# Design review: a minibinder for a DUF3768 domain-containing protein

The target is a DUF3768 domain-containing protein from Alphaproteobacteria.

Target sequence: MSKRTTGETALASRAEAIARLNDHLRTTGTGGAILITRNVKHITGFDADVLAAALAAYDEFGPGSDPYGERDFGTMTLWGYDLLWKIDYYDKDLKFGSDDPDNPAVTSRVLTVMLASDW

Starting binder sequence: SAEEELEFLEKIKRILKENPDLSVEALEEFIKELEERRERAEKSGLSASIKRQIGSFIKFLTFLIKQRLKKMQ

Predicted structure:
């Protein structure tokens, strides 16, 4: 049984709905866009299939790294570089942030892979 | 306000770009300030988008600290 109040349970359910959409994009490359910064593409040894496999295998989510349960951020080391990835939620026109990131009909989901210098 | 929070995030971003070797202590102070702002944003009813942007910035600074501590070993 959940130990959370009704408001916290509803918030946790919304976060998990968002997280499942984020998982789908991260593991399959569908349901949104994956952007790779120029600096990452220019790394010696860069290989998009290796990156895609690393994203799909990523599972380092816990309270310290994923405190809101959306599974929207991570870090990995590839080709001797520490990379980070994050998912942002925009409206369909890509003008503003989406207010309903659990609704793919009104949300453009974008996963960006970058170096720290690209933040 | 939402604008005040976005201005603060842009200020931190500029400082980070101008000072790529900021100390762990400086990064920790930014995190402390952002955590306080996030708590105020939750209490004041700012949009989920603003709260997520603050949260994302905290995660990024935490990553920078981890990189710095790794290099000190």
């Amino acid at each position: 049984m959940s130990k959370r109040t009704t408001g916290e349970t509803a918030l946790a359910s919304r976060a998990e709905a968002i997280a499942r959409l984020n998982d789908h994009l991260r593991t399959t490359g569908t349901g949104g866009a994956i952007l790779i910064t120029r600096n990452v593409k220019h790394i010696t040894g860069f290989d998009a299939d290796v990156l895609a496999a690393a994203l799909a295998a990523y599972d380092e989510f816990g309270p310290g790294s994923d405190p809101y349960g959306e599974r929207d951020f991570g870090t990995m080391t590839l080709w001797g570089y520490d990379l980070l990835w994050k998912i942002d939620y925009y409206d369909k026109d890509l003008k503003f942030g989406s207010d309903d990131p659990d609704n793919p009909a009104v949300t453009s989901r974008v996963l960006t892979v970058m170096l720290a210098s690209d933040w | 306000s939402a604008e005040e929070e976005l201005e603060f995030l842009e200020k931190i971003k500029r400082i980070l770009k101008e000072n790529p070797d900021l100390s762990v202590e400086a990064l920790e102070e930014f995190i402390k300030e952002l955590e306080e702002r996030r708590e105020r944003a939750e209490k004041s009813g700012l949009s989920a988008s603003i709260k997520r942007q603050i949260g994302s910035f905290i995660k990024f600074l935490t990553f920078l600290i981890k990189q710095r501590l790794k290099k000190m070993q």

Every structure here is predicted, and every binding outcome is computed from those structures rather than measured.

## The aromatic face of helix 3 and its flanks

The first variant applies R38→I + F63→N + Q67→Y to the starting binder, which serves as the baseline. Predicted affinity falls sharply. In the baseline, R38 on binder helix 2 hydrogen-bonds to target Y68. On helix 3, F63 lies against target T75, D82, L84 and A116, and Q67 also meets that aspartate. The variant cannot be placed reliably on the target. Losing both a hydrogen-bond donor and a well-packed ring is a plausible cause, though the edits cannot be separated.

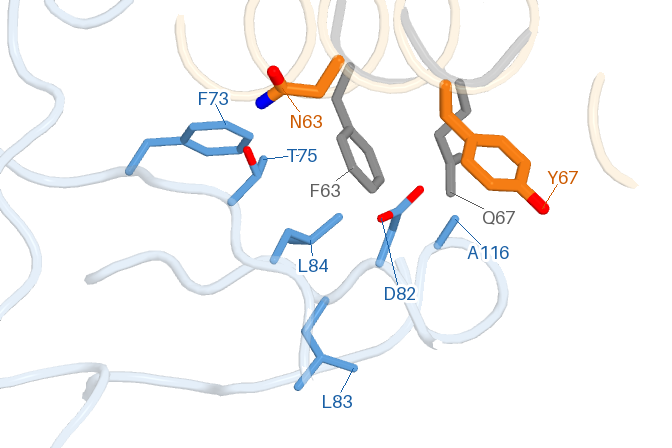
F63→N + Q67→Y laid onto the baseline pose near target T75, D82 and L84, with old side chains gray, new ones orange and target residues blue. In every panel, a dashed line is a polar contact in that particular model; a bond that most other predictions lack is treated as absent in the text.

With K13→R + R38→K + F63→Y, predicted affinity is essentially unchanged, and the baseline stays. R13 on binder helix 1 keeps the contact with target W119 and adds a hydrogen bond to its backbone, while the backbone of binder S49 gains one to target D99. However, K38 touches target Y68 without hydrogen bonding, Y63 retains only target T75 and L84, and binder Q67 and K70 both lose target D82. Gains and losses may cancel.

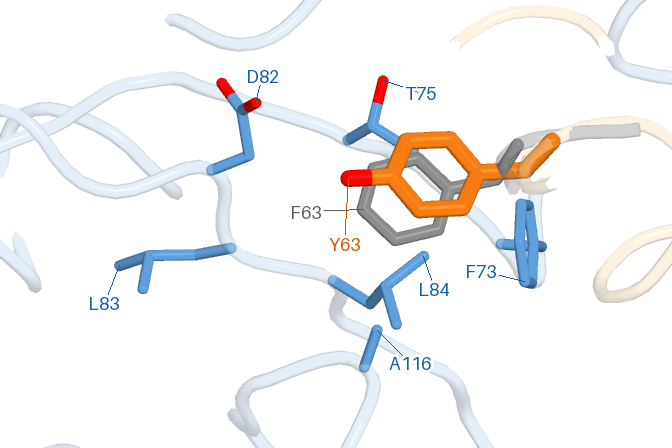
F63→Y beside target T75, D82, L84 and A116.

K17→M + F63→I comes out far behind in the prediction. Binder K17, on helix 1, only grazes target W119 in the baseline, whereas F63 covers a broad patch. No dependable pose emerges for the variant. Isoleucine is hydrophobic but lacks a flat ring, so shape may matter at position 63, although the lost lysine could also contribute.

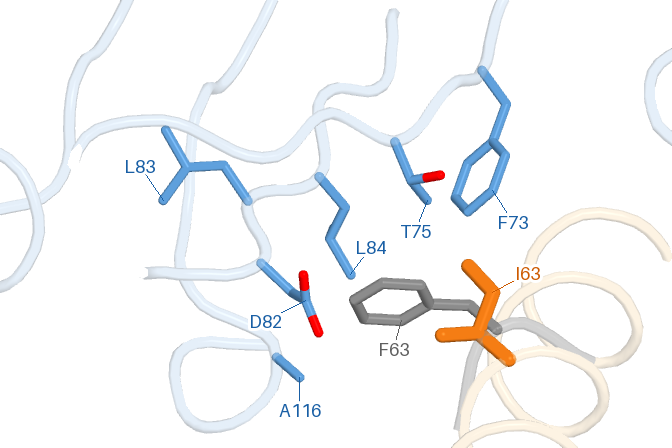
F63→I with target T75, D82, L84 and A116.

F57→Y + F60→I, both on helix 3, is predicted to weaken binding. Y57 rests against target W119 just as the phenylalanine does. I60 keeps that tryptophan and reaches target F73, but gives up target L84 and A116. Binder S56 and Q67 lose their contacts too. The smaller side chain at 60 is the likelier cause, since its packing changes more.

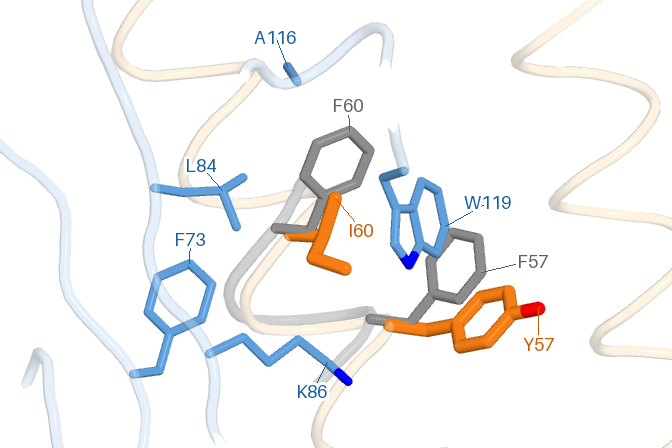
F57→Y + F60→I among target F73, L84, A116 and W119.

For R52→K + F63→L + L64→F, predicted affinity decreases greatly. Binder R52, early in helix 3, normally forms a salt bridge with target E70 and lies along target Y89 and P101, while binder L64 hardly reaches target A116. The new complex is too uncertain to interpret. Lysine keeps the charge but lacks arginine's flat guanidinium group, and a ring at 64 may be no substitute for one at 63.

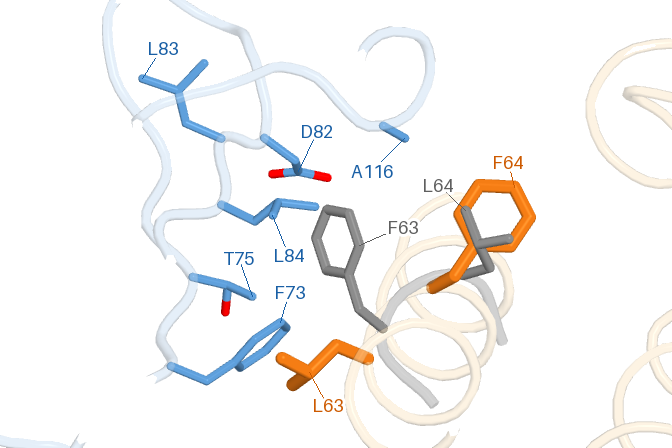
F63→L + L64→F laid onto the baseline pose near target T75, D82, L84 and A116.

## Around target F73 and W119

A2→E + S56→I comes out behind in the prediction. Position 2, on helix 1, has no lasting target contact in either form. On helix 3, I56 trades serine's contact with target W119 for one with target F73. Further along, binder F60, F63 and Q67 lose target A116, L84 and D82, respectively. A side chain that branches close to the backbone may nudge the helix out of its seat.

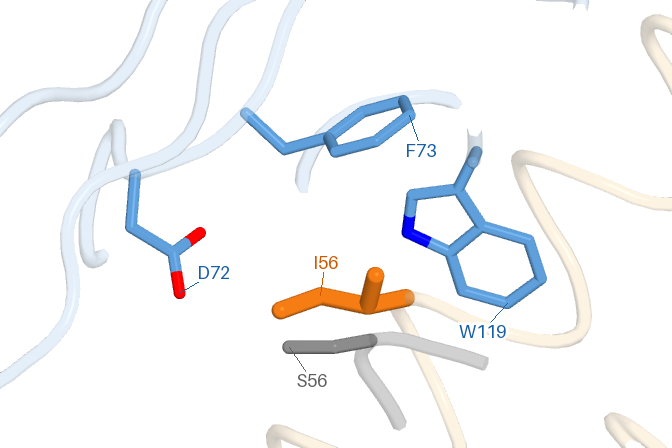
S56→I near target D72, F73 and W119.

R52→V + S56→V + K59→W is predicted to weaken binding severely. The edits remove the salt bridges from binder R52 to target E70 and from binder K59 to target D72; the lysine also leans on target F73. The variant has no trustworthy pose, but hydrophobic replacements probably leave this acidic loop without suitable partners.

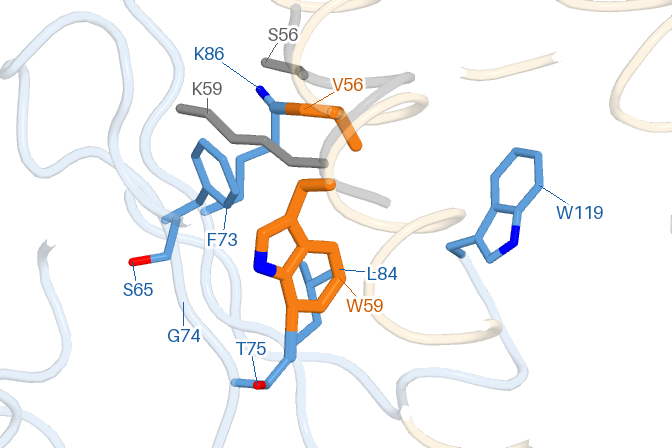
S56→V + K59→W with target F73, T75, K86 and W119.

With K13→R + F57→Y, predicted affinity rises, and this variant becomes the baseline. Both binder positions touch target W119 before and after, so the contacts do not explain the gain. Arginine and tyrosine both offer flat, partly polar surfaces that can suit a tryptophan. Each has already appeared without a net benefit, which suggests that accompanying edits can mask their effect.

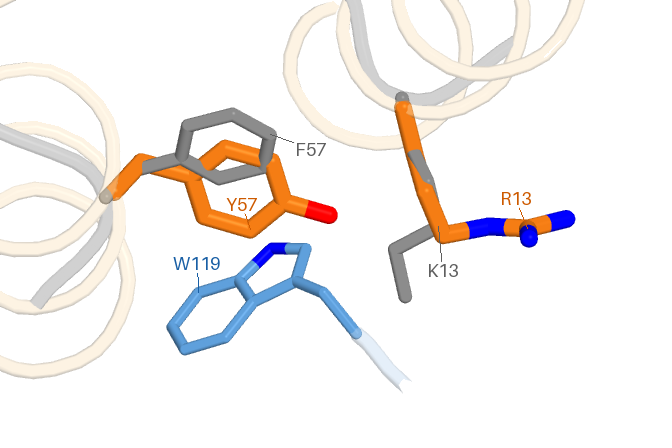
K13→R + F57→Y around target W119.

S47→M + F60→Q + L64→K lands far behind the new baseline in the prediction. Binder S47, in a loop, and L64 only brush the target, but F60 nestles among target L84, A116 and W119. No reliable arrangement is found for the variant. Putting a polar amide into that nonpolar patch, with a new charge one helical turn away, is a likely cause.

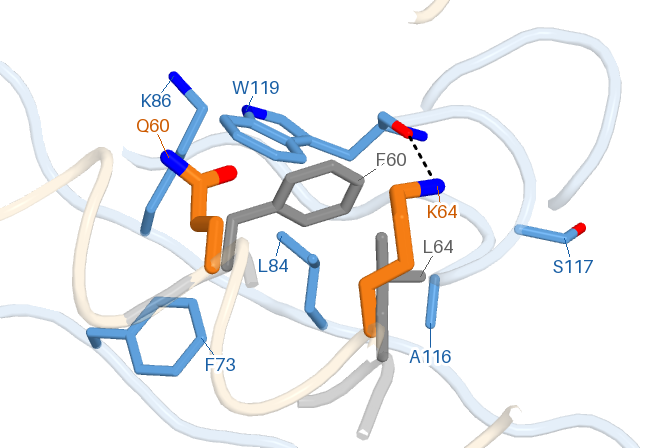
F60→Q + L64→K near target L84, A116 and W119.

## The target's Y68 loop and C-terminal end

Predicted affinity falls steeply with R38→I + R52→M + K59→P. I38 loses the hydrogen bond to target Y68 and scarcely reaches it. M52 still lies against target Y89 and P101, and P59 against target F73, but the salt bridges to target E70 and D72 are gone. A new contact between binder S49 and target G97 does not compensate. Packing alone seems insufficient here, and proline may also distort helix 3.

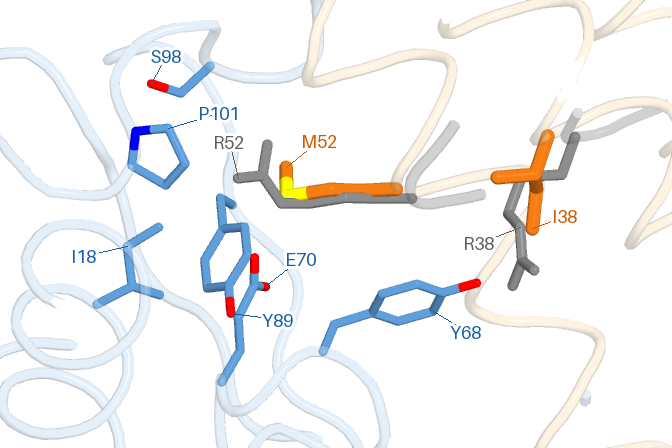
R38→I + R52→M with target Y68, E70, Y89 and P101.

For S47→Y + F60→Y, predicted affinity decreases. Y47 makes no persistent contact, where serine grazes target D99. Y60 preserves the packing with target L84, A116 and W119 and adds a hydrogen bond to the alanine's backbone. The contacts do not account for the decline; burying a hydroxyl may cost more than the bond returns.

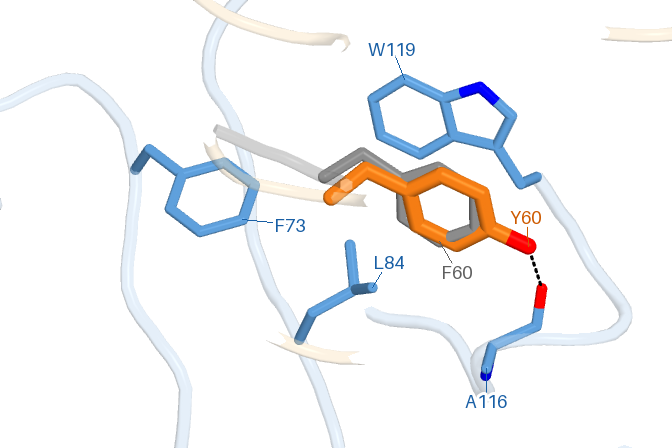
F60→Y among target F73, L84, A116 and W119.

R13→F + R38→M + Q67→V is predicted to weaken binding greatly. In the baseline, R13 lies on target W119, R38 hydrogen-bonds to target Y68, and Q67 now hydrogen-bonds to target D82. The variant's placement is uncertain. None of its new side chains can donate a hydrogen bond, so several edges of the interface may loosen together.

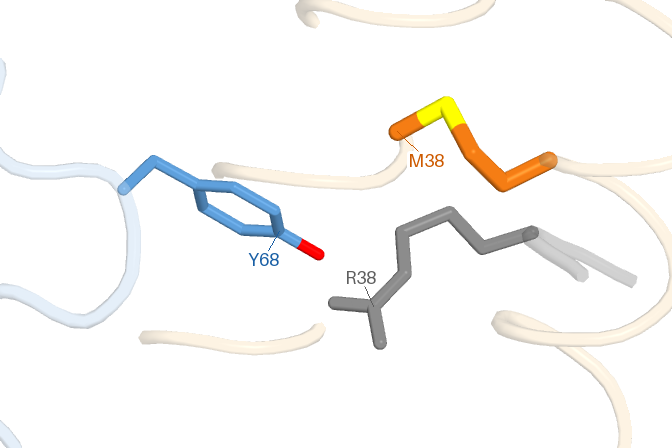
R38→M beside target Y68.

The pair R38→I + L64→Q comes out far behind in the prediction, with no dependable pose. Binder L64 has only a glancing contact with target A116, which points toward the lost bond to target Y68 as the cause. Every variant with a hydrophobic residue at 38 fares badly, consistent with that reading, but glutamine at 64 could also disturb the binder's own packing.

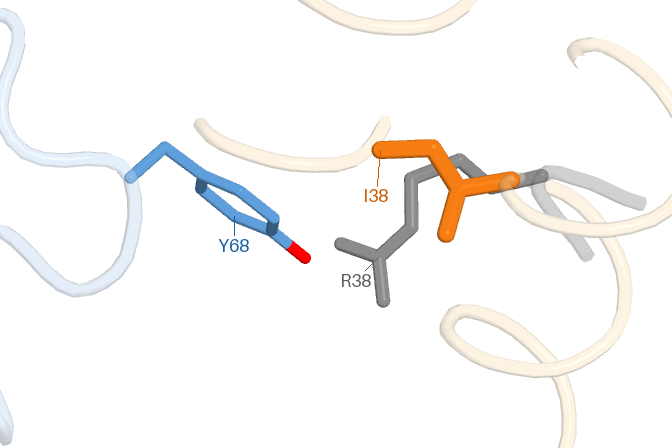
R38→I next to target Y68.

## The strand around target D82

E28→Q + T62→N + Q67→I is predicted to strengthen binding, and all three edits enter the baseline. Binder positions 28, on helix 2, and 62, on helix 3, have no sustained target contact before or after. I67 gives up the hydrogen bond to target D82 but still rests against it, and binder F63 now also reaches target L83. Closer packing along this strand may explain the gain, though no edit is tested alone.

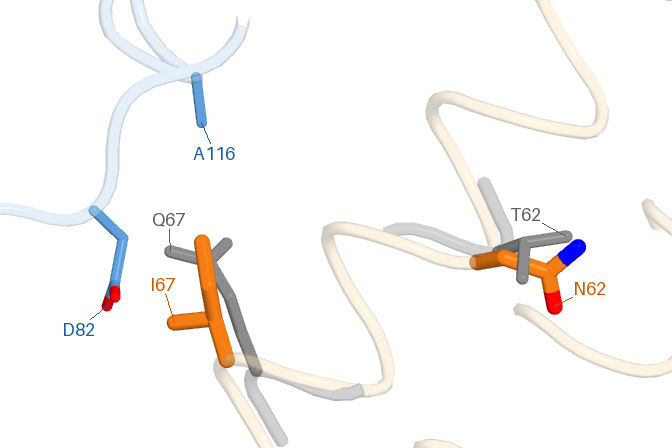
T62→N + Q67→I with target D82 and A116.

With F63→Y + K66→S, predicted affinity falls. Y63 hydrogen-bonds to the backbone of target D82, but its packing shrinks to target T75 and L84, and binder I67 loses the aspartate. S66 drops the lysine's faint contact with target T75. Tyrosine at 63 shows the same narrowed packing in both variants that carry it, suggesting that its hydroxyl shifts the ring.

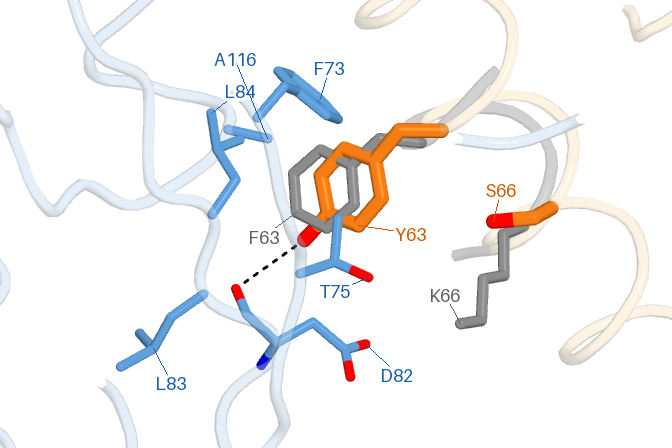
F63→Y + K66→S near target T75, D82, L83 and L84.

## The middle of helix 3

S56→M + Y57→I leaves predicted affinity about level, and neither edit is kept. Binder S56 only skims target W119 in this baseline, whereas M56 spans target F73, K86 and W119. Meanwhile I57 nearly loses the tryptophan, and binder K17 loses a hydrogen bond to the backbone of target S117. Better filling at 56 may be offset by removing the ring at 57.

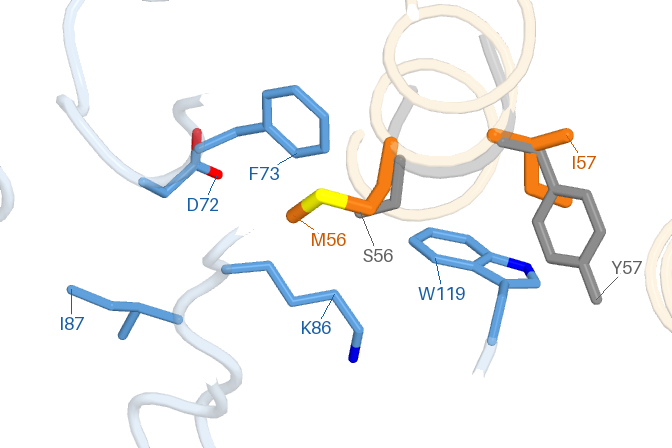
S56→M + Y57→I among target F73, K86 and W119.

Predicted affinity increases with K51→L + S56→M, which becomes the baseline. M56 again reaches target F73, K86 and W119, this time with binder Y57 in place. Position 51 has no stable target contact as either residue, so methionine is the likelier source of the gain. Its flexible, unbranched chain seems to fit where isoleucine does not.

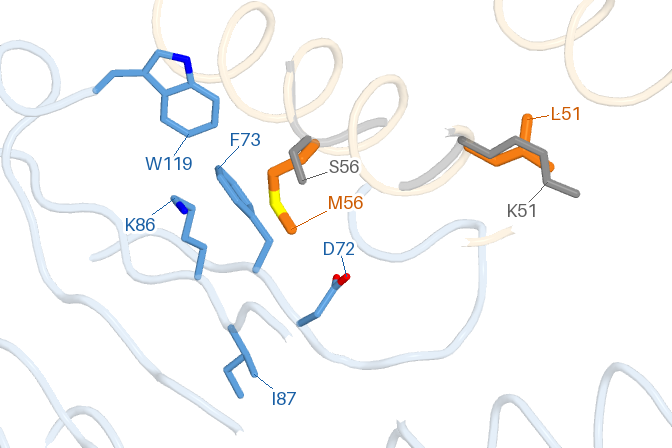
K51→L + S56→M with target F73, K86 and W119.

G55→A + F60→I comes out behind in the prediction. A55 firms up a marginal contact with target Y68, and binder L16 gains target W119. However, I60 exchanges target A116 for target F73, binder M56 loses the tryptophan, and binder K17 loses its bond to target S117. Both I60 variants forfeit target A116, suggesting that phenylalanine's reach matters.

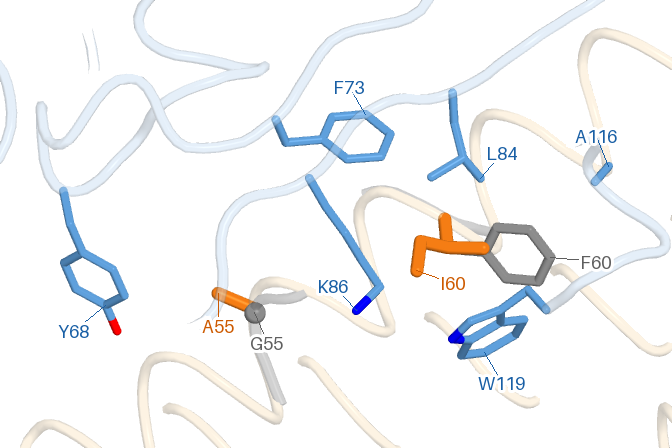
G55→A + F60→I near target Y68, F73, L84, A116 and W119.

## The interface as a whole

The best design carries K13→R + E28→Q + K51→L + S56→M + F57→Y + T62→N + Q67→I. Its predicted affinity is far above that of the starting binder, and its interface is modelled with confidence.

Final binder sequence: SAEEELEFLEKIRRILKENPDLSVEALQEFIKELEERRERAEKSGLSASILRQIGMYIKFLNFLIKIRLKKMQ

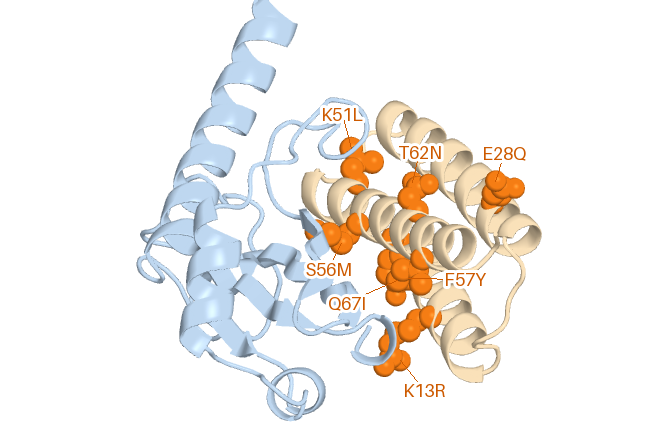
The final complex, with the target pale blue, the binder pale orange and side chains that differ from the start as orange spheres.

The predictions favor a hydrophobic center on binder helix 3: phenylalanine at 60 for target L84, A116 and W119, phenylalanine at 63 for the strands around target T75 and L84, and methionine at 56 reaching target F73 and K86. Isoleucine at 67 appears to suit the end of this patch. Target W119 is best flanked by binder Y57 and R13, with binder R13 and K17 donating hydrogen bonds to the target's C-terminal backbone.

Around that center, the predictions favor positive side chains: binder R38 for target Y68, and binder R52, K59 and K70 for salt bridges to target E70, D72 and D82, respectively. They disfavor hydrophobic replacements at 38, 52 and 59, nonaromatic residues at 60 and 63, and isoleucine or valine at 56. Tyrosine at 60 or 63 brings no predicted benefit, even when it adds a hydrogen bond. Because every variant combines edits, these preferences for individual positions remain inferences.